Student: The target is a peptidylprolyl isomerase: MTRLPRSTRLLWLIPLLALAGCSGGEAVTKQSIAKARKVWARAQIDDYDLDWTSSGTNNAYYRVTVRNGRVRSLEQVLPEGRTVELHPGKPEYFGVDGLFLTMAEELAQLGTDRPFGQAKGSKAVLLFTPDPKYGYPQSYRRDIVGATLPVAIDVVRFVPNPPRTKPSL
The starting antibody Fv is: VH: QVQLQQSDAELVKPGASVKISCKASGYIFTWYGMHWAKQKPEQGLEWIGYIFPEDDETKYNEKFKGKATLTADKSSSTAYMQLNSLTSEDSAVYFCKRGGQYHWGQGTTLTVSS VL: DIQMTQSPASLSVSVGETVTITCRASENIDKRLAWYQQKQGKSPQLLVYAATNLNDGVPSRFSGSGSGTQYSLKINSLQSEDFGSYYCQHYDDDSLTFGGGTRLEIK

Backbone model:
Amino acid sequence: MTRLPRSTRLLWLIPLLALAGCSGGEAVTKQSIAKARKVWARAQIDDYDLDWTSSGTNNAYYRVTVRNGRVRSLEQVLPEGRTVELHPGKPEYFGVDGLFLTMAEELAQLGTDRPFGQAKGSKAVLLFTPDPKYGYPQSYRRDIVGATLPVAIDVVRFVPNPPRTKPSL
Amino acid sequence: QVQLQQSDAELVKPGASVKISCKASGYIFTWYGMHWAKQKPEQGLEWIGYIFPEDDETKYNEKFKGKATLTADKSSSTAYMQLNSLTSEDSAVYFCKRGGQYHWGQGTTLTVSS
Amino acid sequence: DIQMTQSPASLSVSVGETVTITCRASENIDKRLAWYQQKQGKSPQLLVYAATNLNDGVPSRFSGSGSGTQYSLKINSLQSEDFGSYYCQHYDDDSLTFGGGTRLEIK
């Protein structure tokens, strides 16, 4: 249904995605992001373990520990199960706050000259599912009409307030 | 680094009003709630209320309804607490605290003296 | 409204002793409880969160325990820098509730 010819006007696809029963979450908007962030903020979780995946043009499995509100460790889990420690310039993008920033930046791309590397006016569908208890983006999806590979982010493990495994100083 | 910088100590007369500020930095101000607490000398901590700067939603401890008014200025990343109709019972140190478990302001001492 | 009852209100003890401070909640709070230390003239400093998790940089002589309605902070082999006030705090989505506090003084 959503794989109509590239010349199909937005009207057909947008009404279908606005219909009740469209799976894959709710529309990413400034309002829906803010609502989910408020649930997350109210949970008052400063320490957590987070595993999440990205898929599309880049496939990765990230294992993240957040302590005192900051990313303490970040690993990529390779397909064979071995891990590689990562040291990015902006480690904050790999925690829950980072997932919210990523969605906000993706939403802002719709107003640019080359959204997601596509021609201006390309039709994109941005959906996410907030975790009902904690509000973090449990899943995110971006589909662009006429593109061959959707982008996805999925949280596959979230552990709030985990027990410490090493002694405090 | 999250920092909450509160305004300087205040000495005021009974019946006046005062507005205490809490300037936030090191995080996205509209993404977290701001709590306020009162501590009288030689006494414990008391929760006053909460504001969420994104939408200005507030919640108050019933004891402080009518006494305290919480506001936020998104453009300056500053939370405010106004205290009205001051009496000697309002003399205390007042703290702002970001949502979460670790981030407190340094406190603002209010002295209400005739 | 959840009530937090903290005891004792004060303690006079010597360096090297072991101290236990307790908080009782009026209903099950499911380990949503923090312990703070407060030095005179300073803001509260987090010791323990989620009832049992030691905050970074807190010495291992501090420990938190409990579940349901009963919670404790234990300080083994008290040091001179441990004197001050201690508070338990229950937290929920958008409010805070503090215990009455415990003043820990040198004997």
Where do they meet?

Tutor: Along a helical face bearing R37, K38 and R42, and a neighbouring patch around D46, D47 and N68. Target residues have no prefix; H: and L: mark the heavy and light chains, each numbered sequentially. However plausible, all structures and binding effects here are computed, not measured.

Student: How does H:Q101L + H:Y102R + L:D93P affect the favourability of binding?

Tutor: It is predicted to rise, making this the parent sequence. In CDR-H3, H:Y102 lay against D46 and N68 and hydrogen-bonded to D47; arginine forms a salt bridge with D46 and a hydrogen bond with N68, plausibly suiting this acidic patch. H:L101 gives up hydrogen bonds to Q44 and D46, while L:P93 still rests against R42. The pose shifts, and no single substitution can claim the gain.

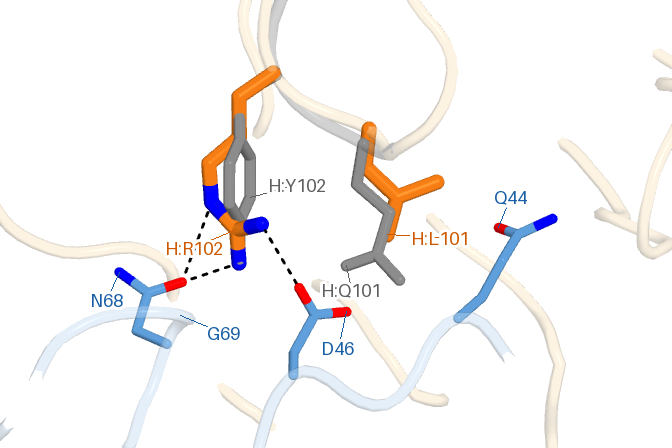
H:Y102R + H:Q101L near Q44, D46 and N68, with old side chains gray, new ones orange and target residues blue. Here and below, any dashes link polar atoms that lie close in one sampled model; the text counts only contacts that most of the models share.

Student: Does H:Y32F + H:E54Y + H:D55G disrupt association?

Tutor: Yes, severely in the prediction, which finds no reliable pose. The parent sequence stays. Losing H:Y32's hydrogen bond to R37 and H:D55's salt bridge with K38 may matter, though H:E54, beside A34, changes too.

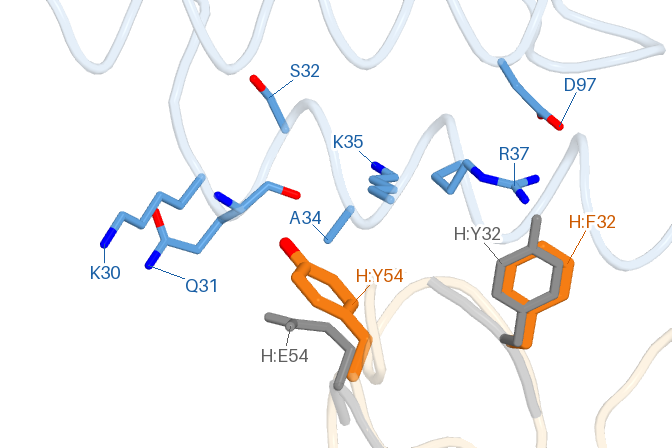
H:E54Y + H:Y32F overlaid on the parent pose near A34, R37 and D97.

Student: Is H:W31Y + H:E54G + L:N55E a help, a hindrance or neither?

Tutor: A predicted hindrance, so it is dropped. In CDR-H1, H:W31 covers I33, R37, F100 and L101; the smaller tyrosine keeps only R37, suggesting this hydrophobic patch needs a broad ring. H:G54 also loses A34, and L:E55 loses a hydrogen bond to N68.

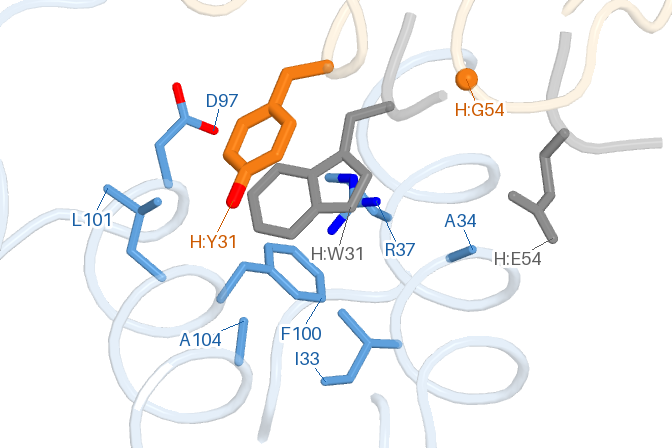
H:W31Y + H:E54G near I33, A34, R37, F100 and L101.

Student: What does L:K31F + L:R32Y do to binding?

Tutor: Predicted favourability falls, and the parent sequence stands. Neither CDR-L1 residue had a stable contact, and only L:Y32 now grazes Y134 and N161. The cost may be indirect: the pose shifts, separating H:W31 from F100 and L:Y49 from D46.

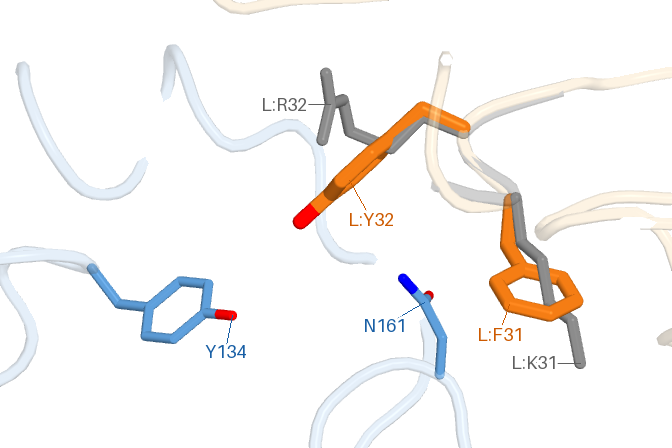
L:R32Y + L:K31F near Y134 and N161, with the parent overlaid on the new pose.

Student: Does L:Y49Q + L:N53W + L:N55Y disrupt association?

Tutor: Yes, drastically: modelling yields no trustworthy pose, and we discard it. Framework residue L:Y49 hydrogen-bonded to D47, R164 and the N68 backbone, L:N53 to D47, and L:N55 to N68. Replacing all three probably dismantles this polar network.

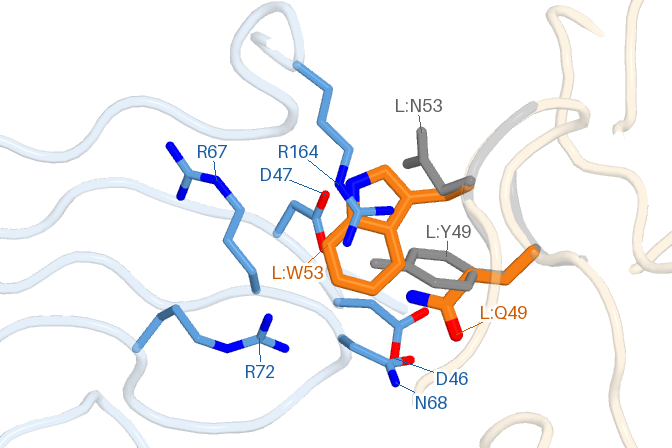
L:N53W + L:Y49Q overlaid on the parent pose near D47, N68 and R164.

Student: Your verdict on H:G33D + H:F52Y + H:G99I?

Tutor: A predicted help, and the new parent sequence. Neither glycine had a lasting contact. Now H:D33 pairs with R42, taking up a charge that L:D94 releases, and H:I99 nestles against A41, R42 and Q44. H:Y52 retains K38 and adds a hydrogen bond to the A34 backbone. Filling unused space with complementary side chains probably contributes.

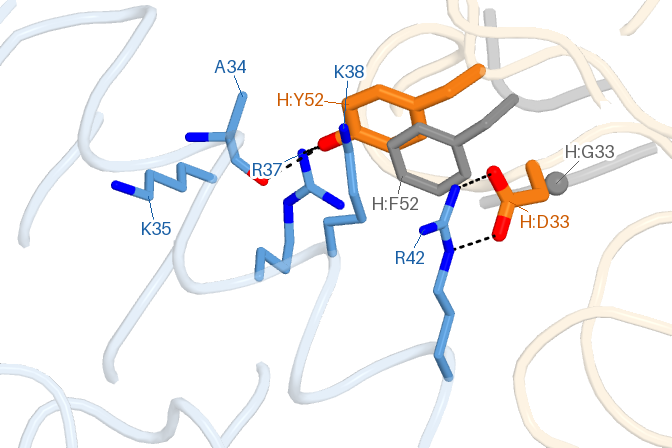
H:F52Y + H:G33D near A34, K38 and R42.

Student: How does favourability respond to H:I28T + H:Y52V + L:D56N?

Tutor: It is computed to drop, so we keep the parent sequence. H:T28 loses a faint touch on L101, and H:V52 loses the A34 bond and scarcely reaches K38. Neutral L:N56 forfeits the R72 salt bridge and the N68 contacts. Lost reach and lost charge could both count.

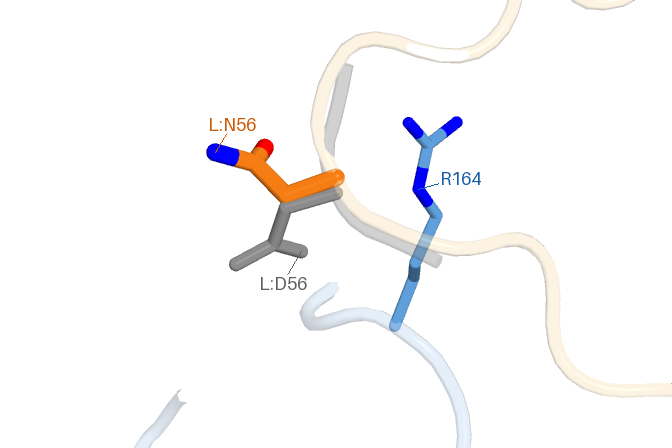
L:D56N near R164, with the parent overlaid on the new pose.

Student: Does H:Y32W + H:Y52I + L:R32D disrupt association?

Tutor: No, predicted association is about the same, and the parent sequence remains. H:W32 still meets A41 and H:I52 still meets K38, so position H:52 apparently tolerates a nonaromatic side chain that reaches the lysine. Backbone hydrogen bonds from H:Y52 to A34 and L:R32 to A43 disappear without evident net cost.

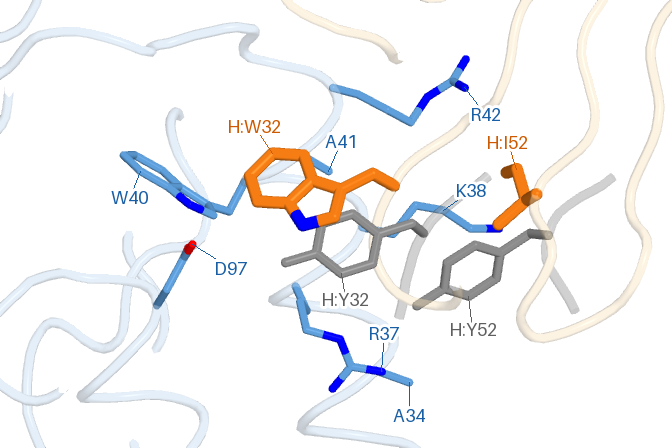
H:Y52I + H:Y32W near A34, K38 and A41.

Student: Does H:G100H + L:N53G help or hinder?

Tutor: Neither, really, in the predictions, so it is not kept. Histidine, like glycine, only brushes Q44. L:G53 loses the D47 hydrogen bond, while L:T52 gains one to R164, perhaps compensating.

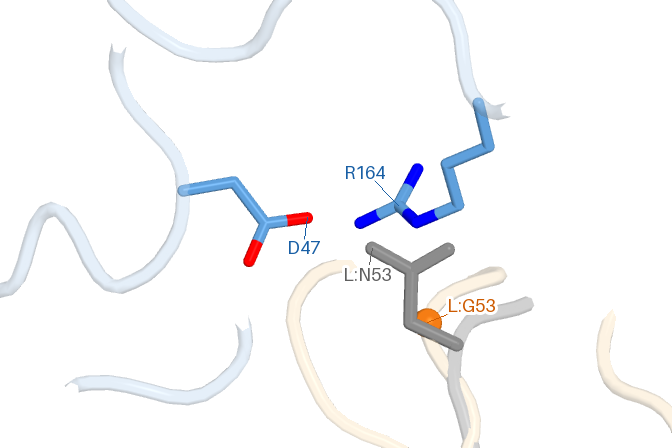
L:N53G near D47 and R164.

Student: And favourability with H:G100Y + L:N53W?

Tutor: It is predicted to fall sharply, leaving the parent sequence in place. H:Y100 now lies against Q44 and D46, and L:W53 trades the D47 bond for packing along N161 to R164. Meanwhile, heavy-chain contacts with A34 and A104 vanish. The added bulk may unseat the binder, though the contacts don't show which ring is responsible.

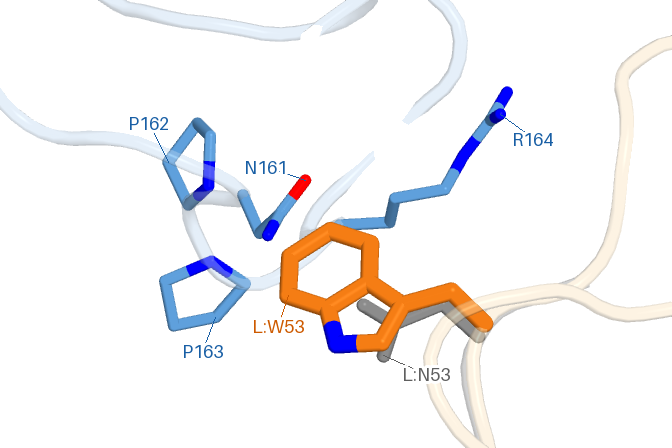
L:N53W beside N161, P162, P163 and R164, with the parent overlaid on the new pose.

Student: Does H:E54S + L:Y49D + L:D56S disrupt association?

Tutor: Yes, greatly by prediction, so it is set aside. L:D49 pairs with R164, but sacrifices the ring's packing and puts a negative charge beside D47, where repulsion is likely. L:S56 also loses the R72 salt bridge, and H:S54 leaves A34.

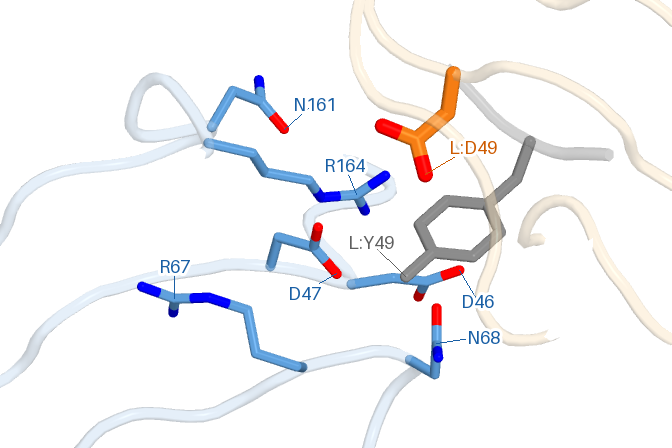
L:Y49D near D46, D47, N68 and R164.

Student: What is your verdict on H:Y52F + H:E54F?

Tutor: A help, the predictions say, and it becomes the parent sequence. In CDR-H2, H:F52 exchanges its hydrogen bond for packing on A34 and keeps K38. H:E54 touched only A34, whereas phenylalanine also covers K30 and Q31. The two rings probably suit the alanine and the nonpolar stems of its neighbours.

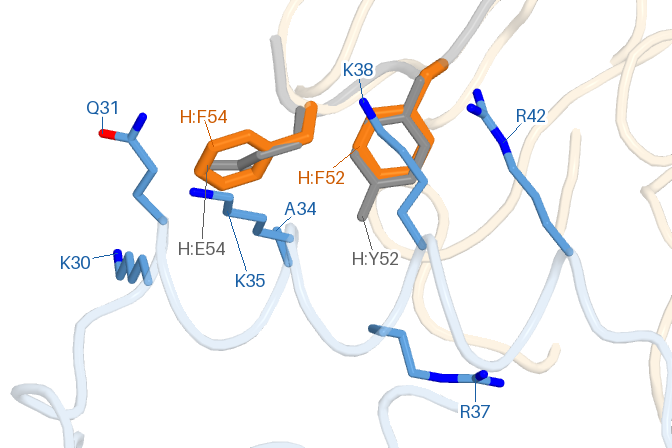
H:Y52F + H:E54F near K30, Q31, A34 and K38.

Student: How does H:E57S + L:Y49F affect favourability?

Tutor: The computed drop is large, so the parent sequence holds. H:S57 loses salt bridges with K38 and R42. L:F49 preserves the packing but, lacking a hydroxyl, loses the hydrogen bonds to D47, R164 and N68. Either loss could be decisive.

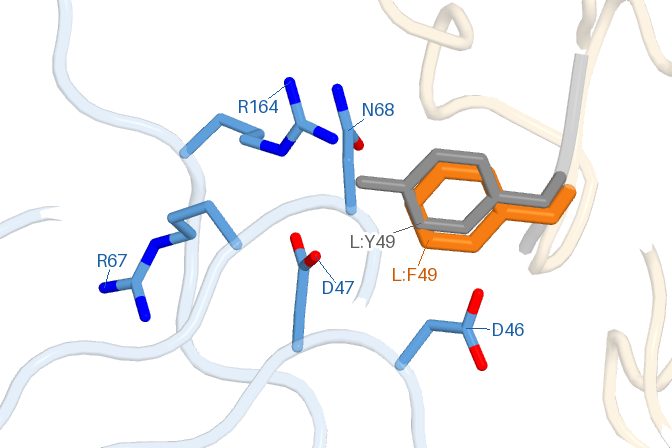
L:Y49F near D47, N68 and R164.

Student: Does H:F54W + L:N53E disrupt association?

Tutor: No, it is predicted to be essentially unaffected, and the design is not adopted. H:W54 covers the same three residues as phenylalanine. L:E53 swaps the D47 hydrogen bond for an R164 salt bridge, whose benefit may be cancelled by the nearby negative charge of D47.

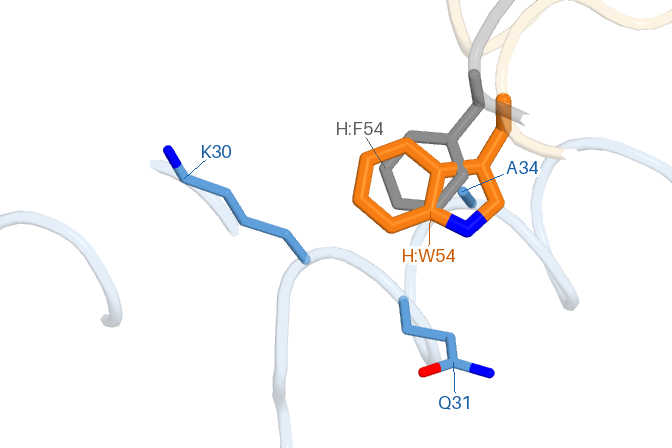
H:F54W near K30, Q31 and A34.

Student: Which design is best overall?

Tutor: The one carrying H:G33D + H:E54F + H:G99I + H:Q101L + H:Y102R + L:D93P, with H:52 back at phenylalanine. It has a confidently modelled interface and is predicted to bind far better than the starting antibody.

Its sequence is: VH: QVQLQQSDAELVKPGASVKISCKASGYIFTWYDMHWAKQKPEQGLEWIGYIFPFDDETKYNEKFKGKATLTADKSSSTAYMQLNSLTSEDSAVYFCKRIGLRHWGQGTTLTVSS VL: DIQMTQSPASLSVSVGETVTITCRASENIDKRLAWYQQKQGKSPQLLVYAATNLNDGVPSRFSGSGSGTQYSLKINSLQSEDFGSYYCQHYDPDSLTFGGGTRLEIK

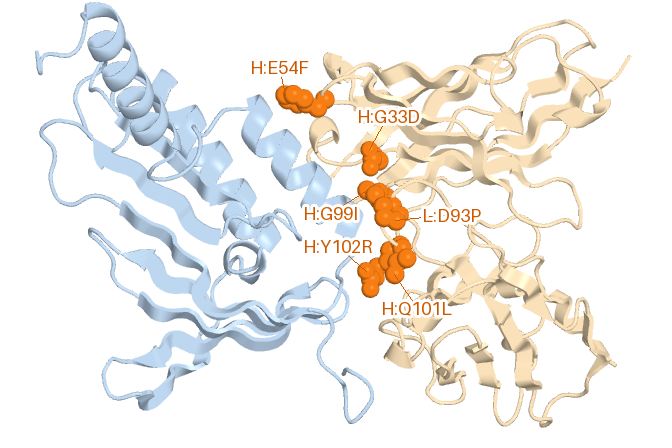
The final complex, target pale blue and binder pale orange, with side chains that differ from the start as orange spheres.

Student: So what does this target want?

Tutor: Since substitutions came in groups, individual roles are inferred. On the helical face, the predictions favor tryptophan at H:31 over I33, F100 and L101, hydrophobic bulk at H:52 and H:54 around A34, and isoleucine at H:99 against A41. Acidic residues at H:33, H:55 and H:57 complement K38 and R42.

On the neighbouring patch, they favor arginine at H:102 for D46, aspartate at L:56 for R72, and tyrosine at L:49, providing both ring and hydroxyl around D47 and N68. They argue against removing those charges, shrinking H:31, replacing L:Y49, or combining large rings at H:100 and L:53.